Mutations in a nanobody designed against a Bacteroidota glyoxalase

The target is a glyoxalase from Bacteroidota, possibly a single domain of it: MNVARIKETCIYVTNLQTAKTFYNTMLRLPLISFVEERHVFFRAGESVLLCFVAAKTLQEKELPPHGASGPVHFAFEVESNEYDKTLWEVKEAGIEILHEHNWDGHHRSFYFHDPDKNLLEVIEEGLWEADVE

The starting nanobody, numbered sequentially and not by an antibody scheme, is: EVQLVESGGGLVQPGRSLTLSCAASGFSVSDSVMGWYRQAPGKQRELVALIFFFFINYADSVKGRFTISRDNAKNSIYLQMNSLRPEDTALYYCAKVVKEEDGGTNSLERYWGQGTQVTVSS

Modelled complex:
Amino acid sequence: MNVARIKETCIYVTNLQTAKTFYNTMLRLPLISFVEERHVFFRAGESVLLCFVAAKTLQEKELPPHGASGPVHFAFEVESNEYDKTLWEVKEAGIEILHEHNWDGHHRSFYFHDPDKNLLEVIEEGLWEADVE
Amino acid sequence: EVQLVESGGGLVQPGRSLTLSCAASGFSVSDSVMGWYRQAPGKQRELVALIFFFFINYADSVKGRFTISRDNAKNSIYLQMNSLRPEDTALYYCAKVVKEEDGGTNSLERYWGQGTQVTVSS
């Protein structure tokens, strides 16, 4: 299997409008789709972030059902020249930065919560490409 | 139609307190990024405080003195201003912050109220 990327990151949210406000207004991710009682979808660069209502998707009949509960973790990657600006913008939105980390002296991450207490990370490009050989 | 009506401004002595109110209509404050901004004479409008859900931010100049709060049942936000100083003198605006969805920009827009004047003077 020759995978280019993980295309879809799926999470389950308790309130679609709250998720829309957080990811679209506060984090400025472009809105792709909003369907009441089912989902809200956002563009995240070349990939997509899919937020579902688990109670609805567990009862899907045309697609395989899916769902989960509880907080999860995922990361956005930004280019190195966007890292400081992104950190500043997240702070200015009123989001508490839980932790900032320097992995190897050259590549950084910062962490924060979404409305459902999922642990979000913004990681600076380059860490996972280093020492791939 | 989005409408924001501020109230509670006035003339107060330094060290005193005021509470500003903002009544919203045409949308739900519980679903929105809401804020207080202020503009002193000859200066640009500046952020004072933001609130959405459990996310709250304050300008450094007001931390520990001002408190933003929300009452979802009244569809309103408030700014409790304690230990007022002459430099807090400004026109205070309530705002709703939204993402512009025209595809050509990654910018935020704000719907403003008319403002309420706060004057701190001895």

Nothing here is measured in a lab; structures and outcomes alike are computed predictions.

Round 1 mutates Lys99 to Gln in the binder's CDR3, where the lysine lies against the target's Asn24 and Arg28. Taken on its own, the mutation appears to strongly disfavor predicted binding. The variant cannot be placed reliably on the target, which suggests that lysine's reach or charge matters here.

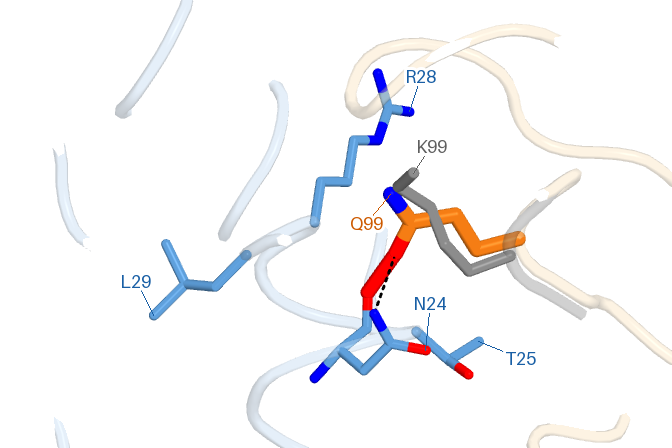
Lys99 to Gln, with the old side chain gray, the new one orange and the target's Asn24, Thr25, Arg28 and Leu29 blue. Throughout, dashed lines are the polar contacts of just the one model drawn; the text goes by what most predictions agree on, which may be fewer bonds.

Round 2 pairs Phe54 to Ser in CDR2 with Leu108 to Val in CDR3. The phenylalanine touches the target's Pro115 and Lys117, and the leucine its Arg28. The variant shows a large loss of predicted affinity and has no dependable binding mode. Both mutations remove nonpolar surface, and either could be responsible.

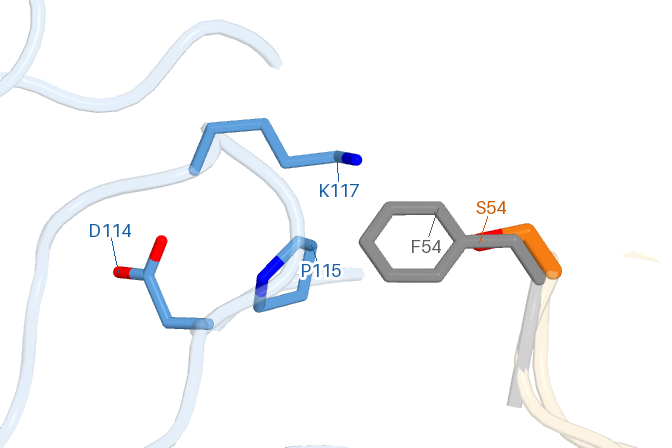
Phe54 to Ser, laid onto the parent's pose beside the target's Asp114, Pro115 and Lys117.

Round 3 changes Phe52 to Asn in CDR2, replacing a ring that sits among the target's Thr18, Thr21, Phe22 and Met26. Against the parent, it loses heavily on predicted binding. No convincing complex forms, probably because a small polar amide cannot cover this largely nonpolar helix face.

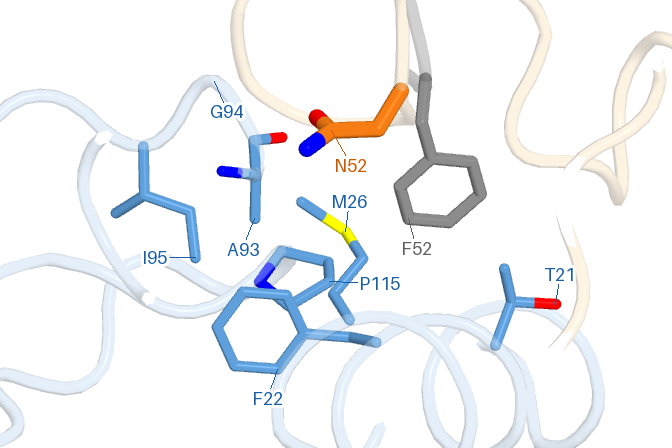
Phe52 to Asn, laid onto the parent's pose near the target's Thr21, Phe22 and Met26.

Round 4 mutates Phe55 to Tyr in CDR2, where the ring contacts the target's Phe22, Met26, Ile95, Asp114 and Pro115. With it, the binder is predicted to hold the target more firmly, and the variant becomes the parent. The binder shifts, and Tyr55 keeps only Phe22 and Pro115. The binder's Leu47 and Leu50 now reach the target's Gly94, and its Phe53 reaches Gln17. Leu50 leaves the target's Ala93, and the binder's Asp31 lets go of Gln17 and Thr21. The hydroxyl may favor a less buried ring, so the gain could come from the overall repositioning.

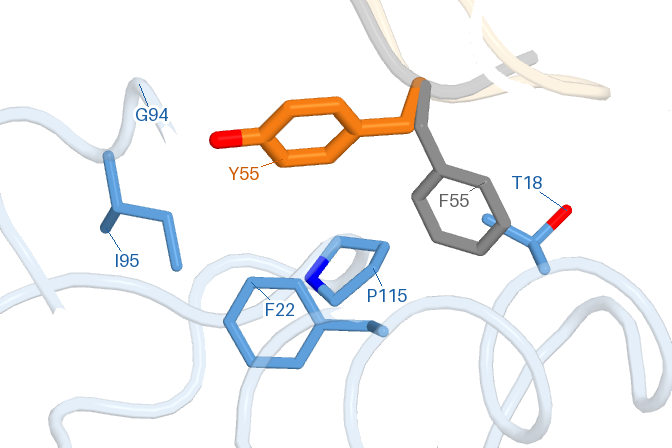
Phe55 to Tyr, with the old binder laid onto the new pose near the target's Thr18, Phe22 and Pro115.

Round 5 changes Leu108 to Phe. In the shifted parent, this leucine rests on the target's Met26 and Ala93. The computed result is far worse than the parent, with no trustworthy placement. A rigid ring is probably too bulky for this spot between target helices.

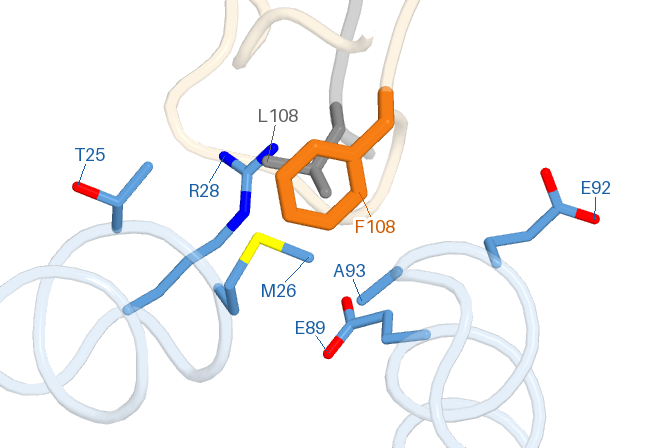
Leu108 to Phe among the target's Met26, Arg28, Glu89 and Ala93.

Round 6 mutates Phe54 to Asp. The phenylalanine now touches the target's Asn15 and makes a backbone hydrogen bond to its Thr18. By itself, the mutation appears to favor predicted binding, and it is carried forward. Asp54 hydrogen-bonds to Thr18 and lies against it, and the binder's Phe52 regains contact with that threonine. A short hydrogen-bond acceptor seems to suit this polar patch better than a large ring.

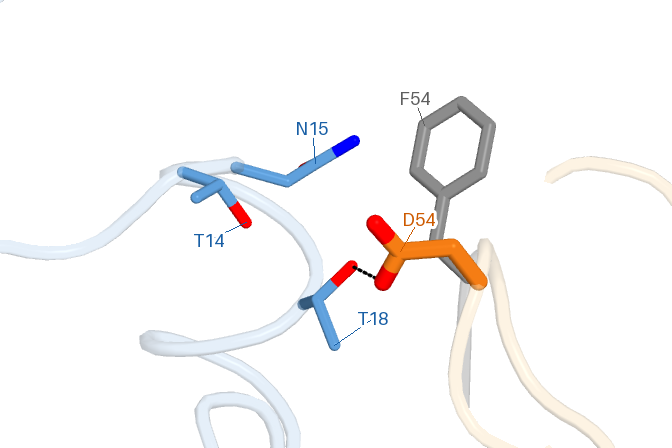
Phe54 to Asp beside the target's Thr14, Asn15 and Thr18.

Round 7 changes Arg110 to Lys in CDR3, where the arginine hydrogen-bonds to the backbone of the target's Glu92. Predicted affinity falls. Lys110 only grazes Glu92, so positive charge alone seems insufficient without arginine's longer reach and multiple hydrogen-bond donors.

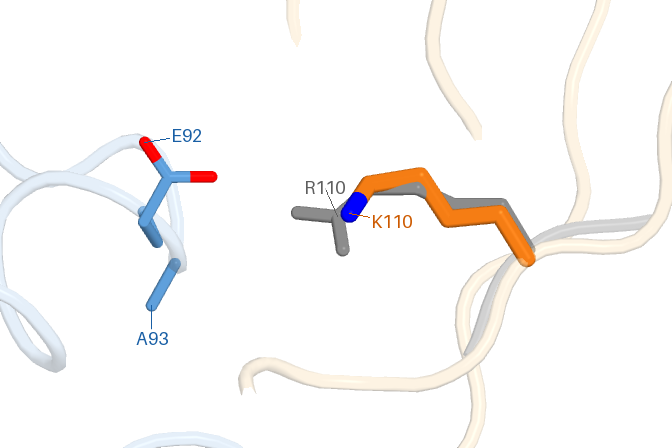
Arg110 to Lys beside the target's Glu92 and Ala93.

Round 8 mutates Thr105 to Trp in CDR3, at a residue whose backbone hydrogen-bonds to the target's Arg28. Against the parent, it is expected to lose on binding. Trp105 lies on the target's Lys85 instead, and that contact apparently does not repay the lost bond.

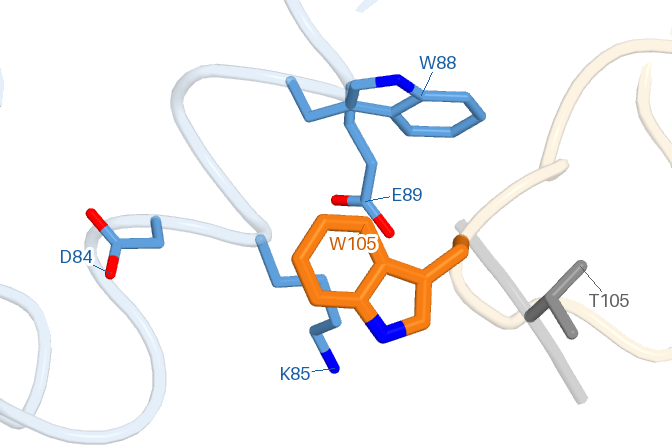
Thr105 to Trp, with the old binder laid onto the new pose near the target's Lys85, Trp88 and Glu89.

Round 9 combines Phe53 to Asn with Asp54 to Gln in CDR2. The ring covers the target's Gln17, Thr18 and Thr21, and the aspartate bonds to Thr18. The modelled binder holds the target far less firmly. Asn53 only brushes the target's Thr18 and Pro115, Gln54 finds no lasting partner, and the binder's Lys99 loses its hydrogen bond to Asn24. The loop seems to lose its footing on the helix, though the two effects cannot be separated.

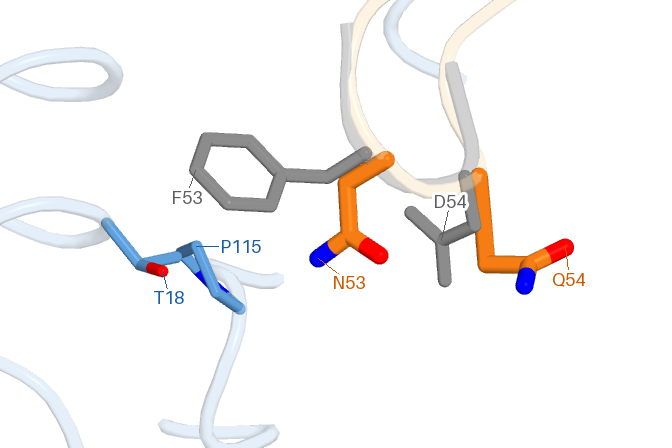
Phe53 to Asn and Asp54 to Gln, with the old binder laid onto the new pose near the target's Thr18 and Pro115.

Round 10 changes Asn106 to Gly in CDR3. The asparagine touches the target's Glu89 and makes a backbone hydrogen bond to its Arg28. The computed result is about equivalent, and the parent stays. Gly106 keeps just a faint touch on Arg28, and the contacts do not explain why this costs so little.

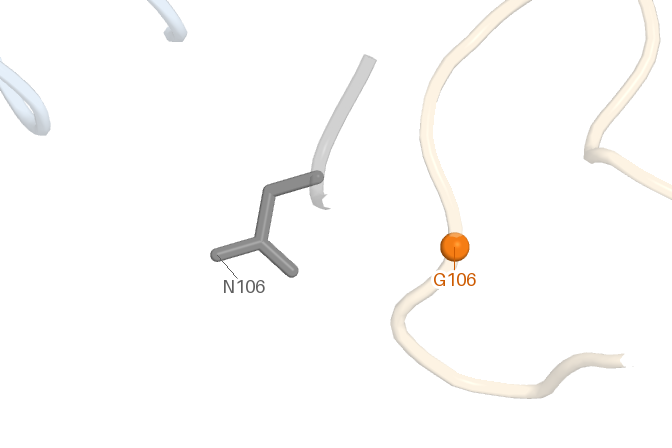
Asn106 to Gly, with the old binder laid onto the new pose and no target residue near enough to draw.

Round 11 pairs Phe53 to Tyr with Asn57 to Ile in CDR2. The ring lies on the target's Gln17, Thr18 and Thr21, and the asparagine hydrogen-bonds to the backbone of its Gly94. Together, the mutations appear to favor predicted binding, and both join the parent. Tyr53 keeps the same partners, while Ile57 hardly reaches Gly94. The binder's Tyr55 trades Phe22 for Thr18, its Asp54 lies less closely against Thr18, and its Glu100 gains a backbone hydrogen bond to the target's Arg28. These adjustments may underlie the gain, but neither mutation can be credited alone.

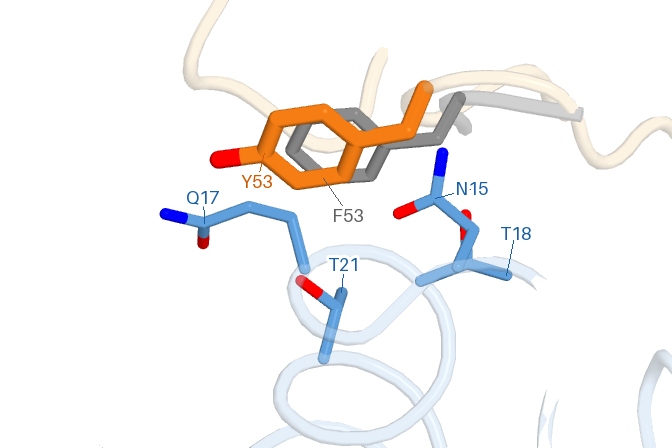
Phe53 to Tyr beside the target's Asn15, Gln17, Thr18 and Thr21.

Round 12 mutates Tyr53 to Leu, replacing the ring that spans the target's Gln17, Thr18 and Thr21. Predicted affinity drops sharply, and the variant has no reliable position on the target. A branched side chain may fit poorly where a flat ring lies along the helix.

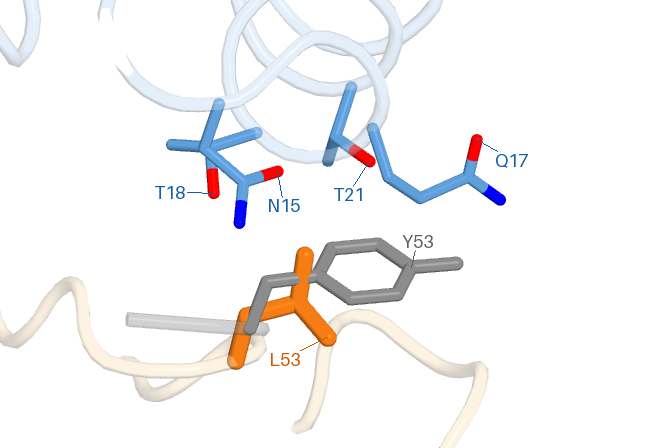
Tyr53 to Leu beside the target's Asn15, Gln17, Thr18 and Thr21.

Round 13 combines Val33 to Tyr in CDR1 with Phe52 to Asn. The valine lightly touches the target's Thr21 and Met26, and the phenylalanine sits on its Thr18, Thr21 and Phe22. Against the parent, the pair loses heavily on predicted binding, leaving no credible complex. Removing Phe52 is damaging by itself in round 3 and could account for this, so the effect of Tyr33 is unknown.

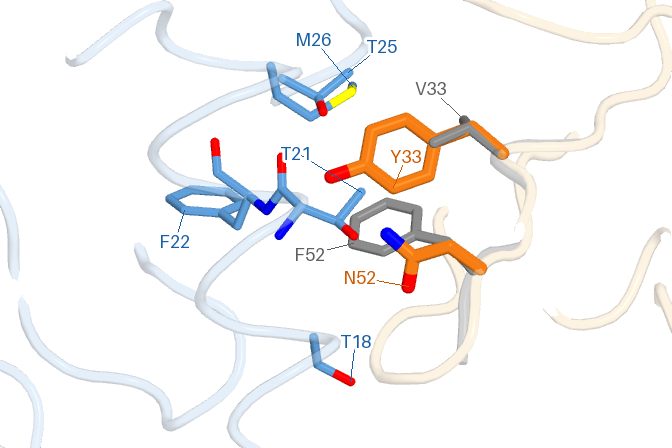
Val33 to Tyr and Phe52 to Asn, laid onto the parent's pose near the target's Thr18, Thr21, Phe22 and Met26.

Round 14 changes Tyr53 to Gly, removing the side chain that meets the target's Gln17, Thr18 and Thr21. The binder is predicted to hold the target less firmly. Gly53 only skims Thr18, the binder's Asp54 gains a backbone hydrogen bond to that residue, and its Asn106 leaves the target's Glu89. The loss is smaller than with leucine, perhaps because glycine lets the loop adjust.

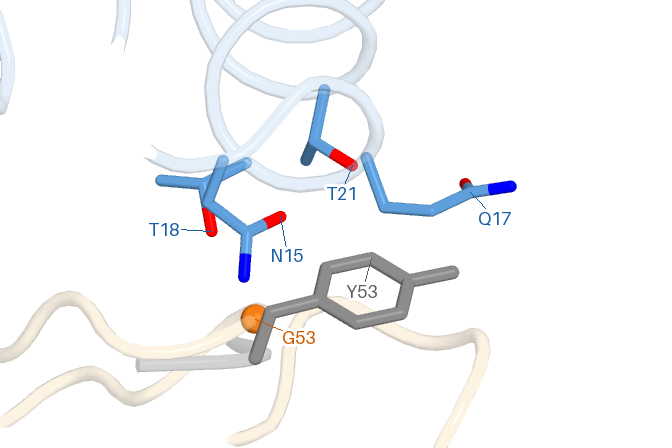
Tyr53 to Gly beside the target's Asn15, Gln17, Thr18 and Thr21.

Round 15 pairs Ile57 to Gln with Thr105 to Glu. The isoleucine grazes the target's Gly94, and the threonine's backbone bonds to its Arg28. The computed result is far worse than the parent, with no settled binding mode. Repulsion between the new glutamate and the target's Glu89 is plausible, but neither mutation is tested alone.

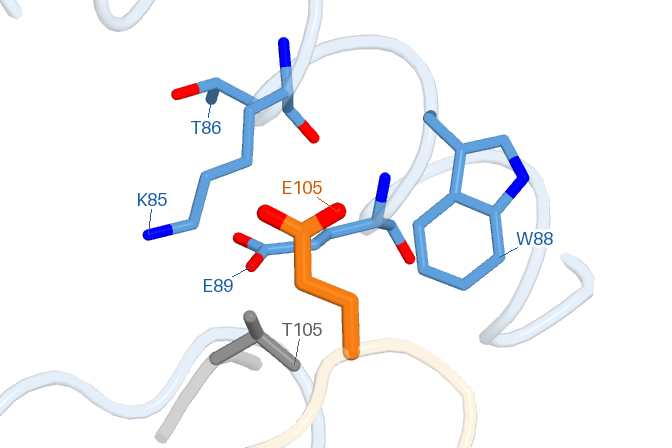
Thr105 to Glu, laid onto the parent's pose near the target's Lys85, Trp88 and Glu89.

Round 16 mutates Leu50 to Ser in CDR2, where the leucine makes only light contact with the target's Met26 and Ala93. On its own, the mutation appears to strongly disfavor predicted binding, and the complex becomes uncertain. Such light contacts do not explain this; the leucine may support neighboring binder side chains.

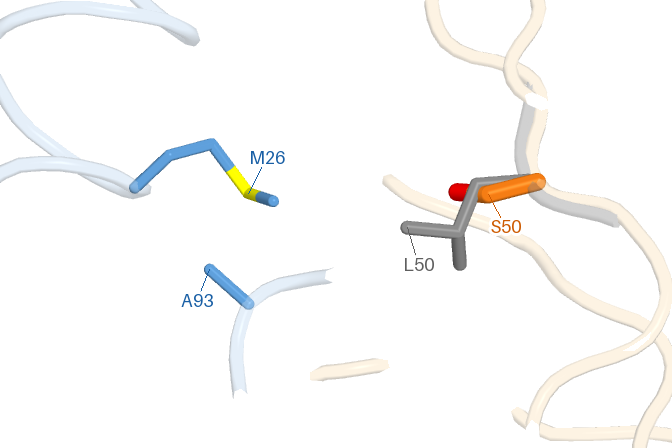
Leu50 to Ser, laid onto the parent's pose near the target's Met26 and Ala93.

Round 17 changes Gly103 to Asp at a CDR3 position with no persistent target contact. Predicted affinity is about level, and the parent stays. Asp103 also finds no steady partner and probably faces solvent.

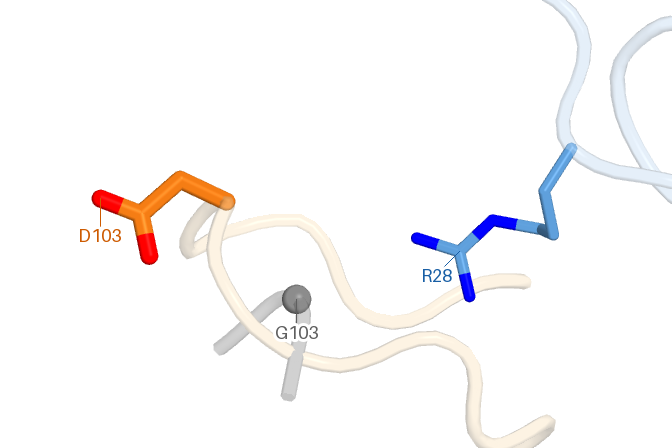
Gly103 to Asp near the target's Arg28.

The best design is the round 11 variant, predicted to bind far better than the start. It carries Phe53 to Tyr, Phe54 to Asp, Phe55 to Tyr and Asn57 to Ile: EVQLVESGGGLVQPGRSLTLSCAASGFSVSDSVMGWYRQAPGKQRELVALIFYDYIIYADSVKGRFTISRDNAKNSIYLQMNSLRPEDTALYYCAKVVKEEDGGTNSLERYWGQGTQVTVSS

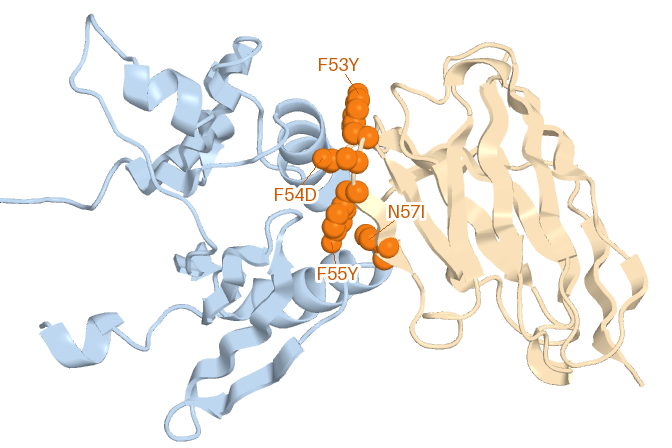
The final complex, with the target pale blue, the binder pale orange and the side chains that differ from the start as orange spheres.

Against this target, the predictions favor a CDR2 that lays aromatic rings along the target helix bearing Gln17, Thr18, Thr21 and Phe22. That means Phe at binder position 52, Tyr or Phe at 53, and Tyr over Phe at 55, where it also meets the target's Pro115. At 54 they favor a short polar residue, Asp, that hydrogen-bonds to Thr18. Leucine is worth keeping at 50 despite its light contacts.

In CDR3, they favor Lys99 reaching the target's Asn24, Leu108 on its Met26 and Ala93, and Arg110 bonded to the backbone of its Glu92, with the loop's backbone at 100, 105 and 107 holding the target's Arg28. Binder positions 103 and 106 tolerate the mutations tried. The predictions argue against removing the rings at 52 or 53, putting bulky rings at 105 or 108, and assuming that similar side chains, Gln at 99 or Lys at 110, can stand in for the originals.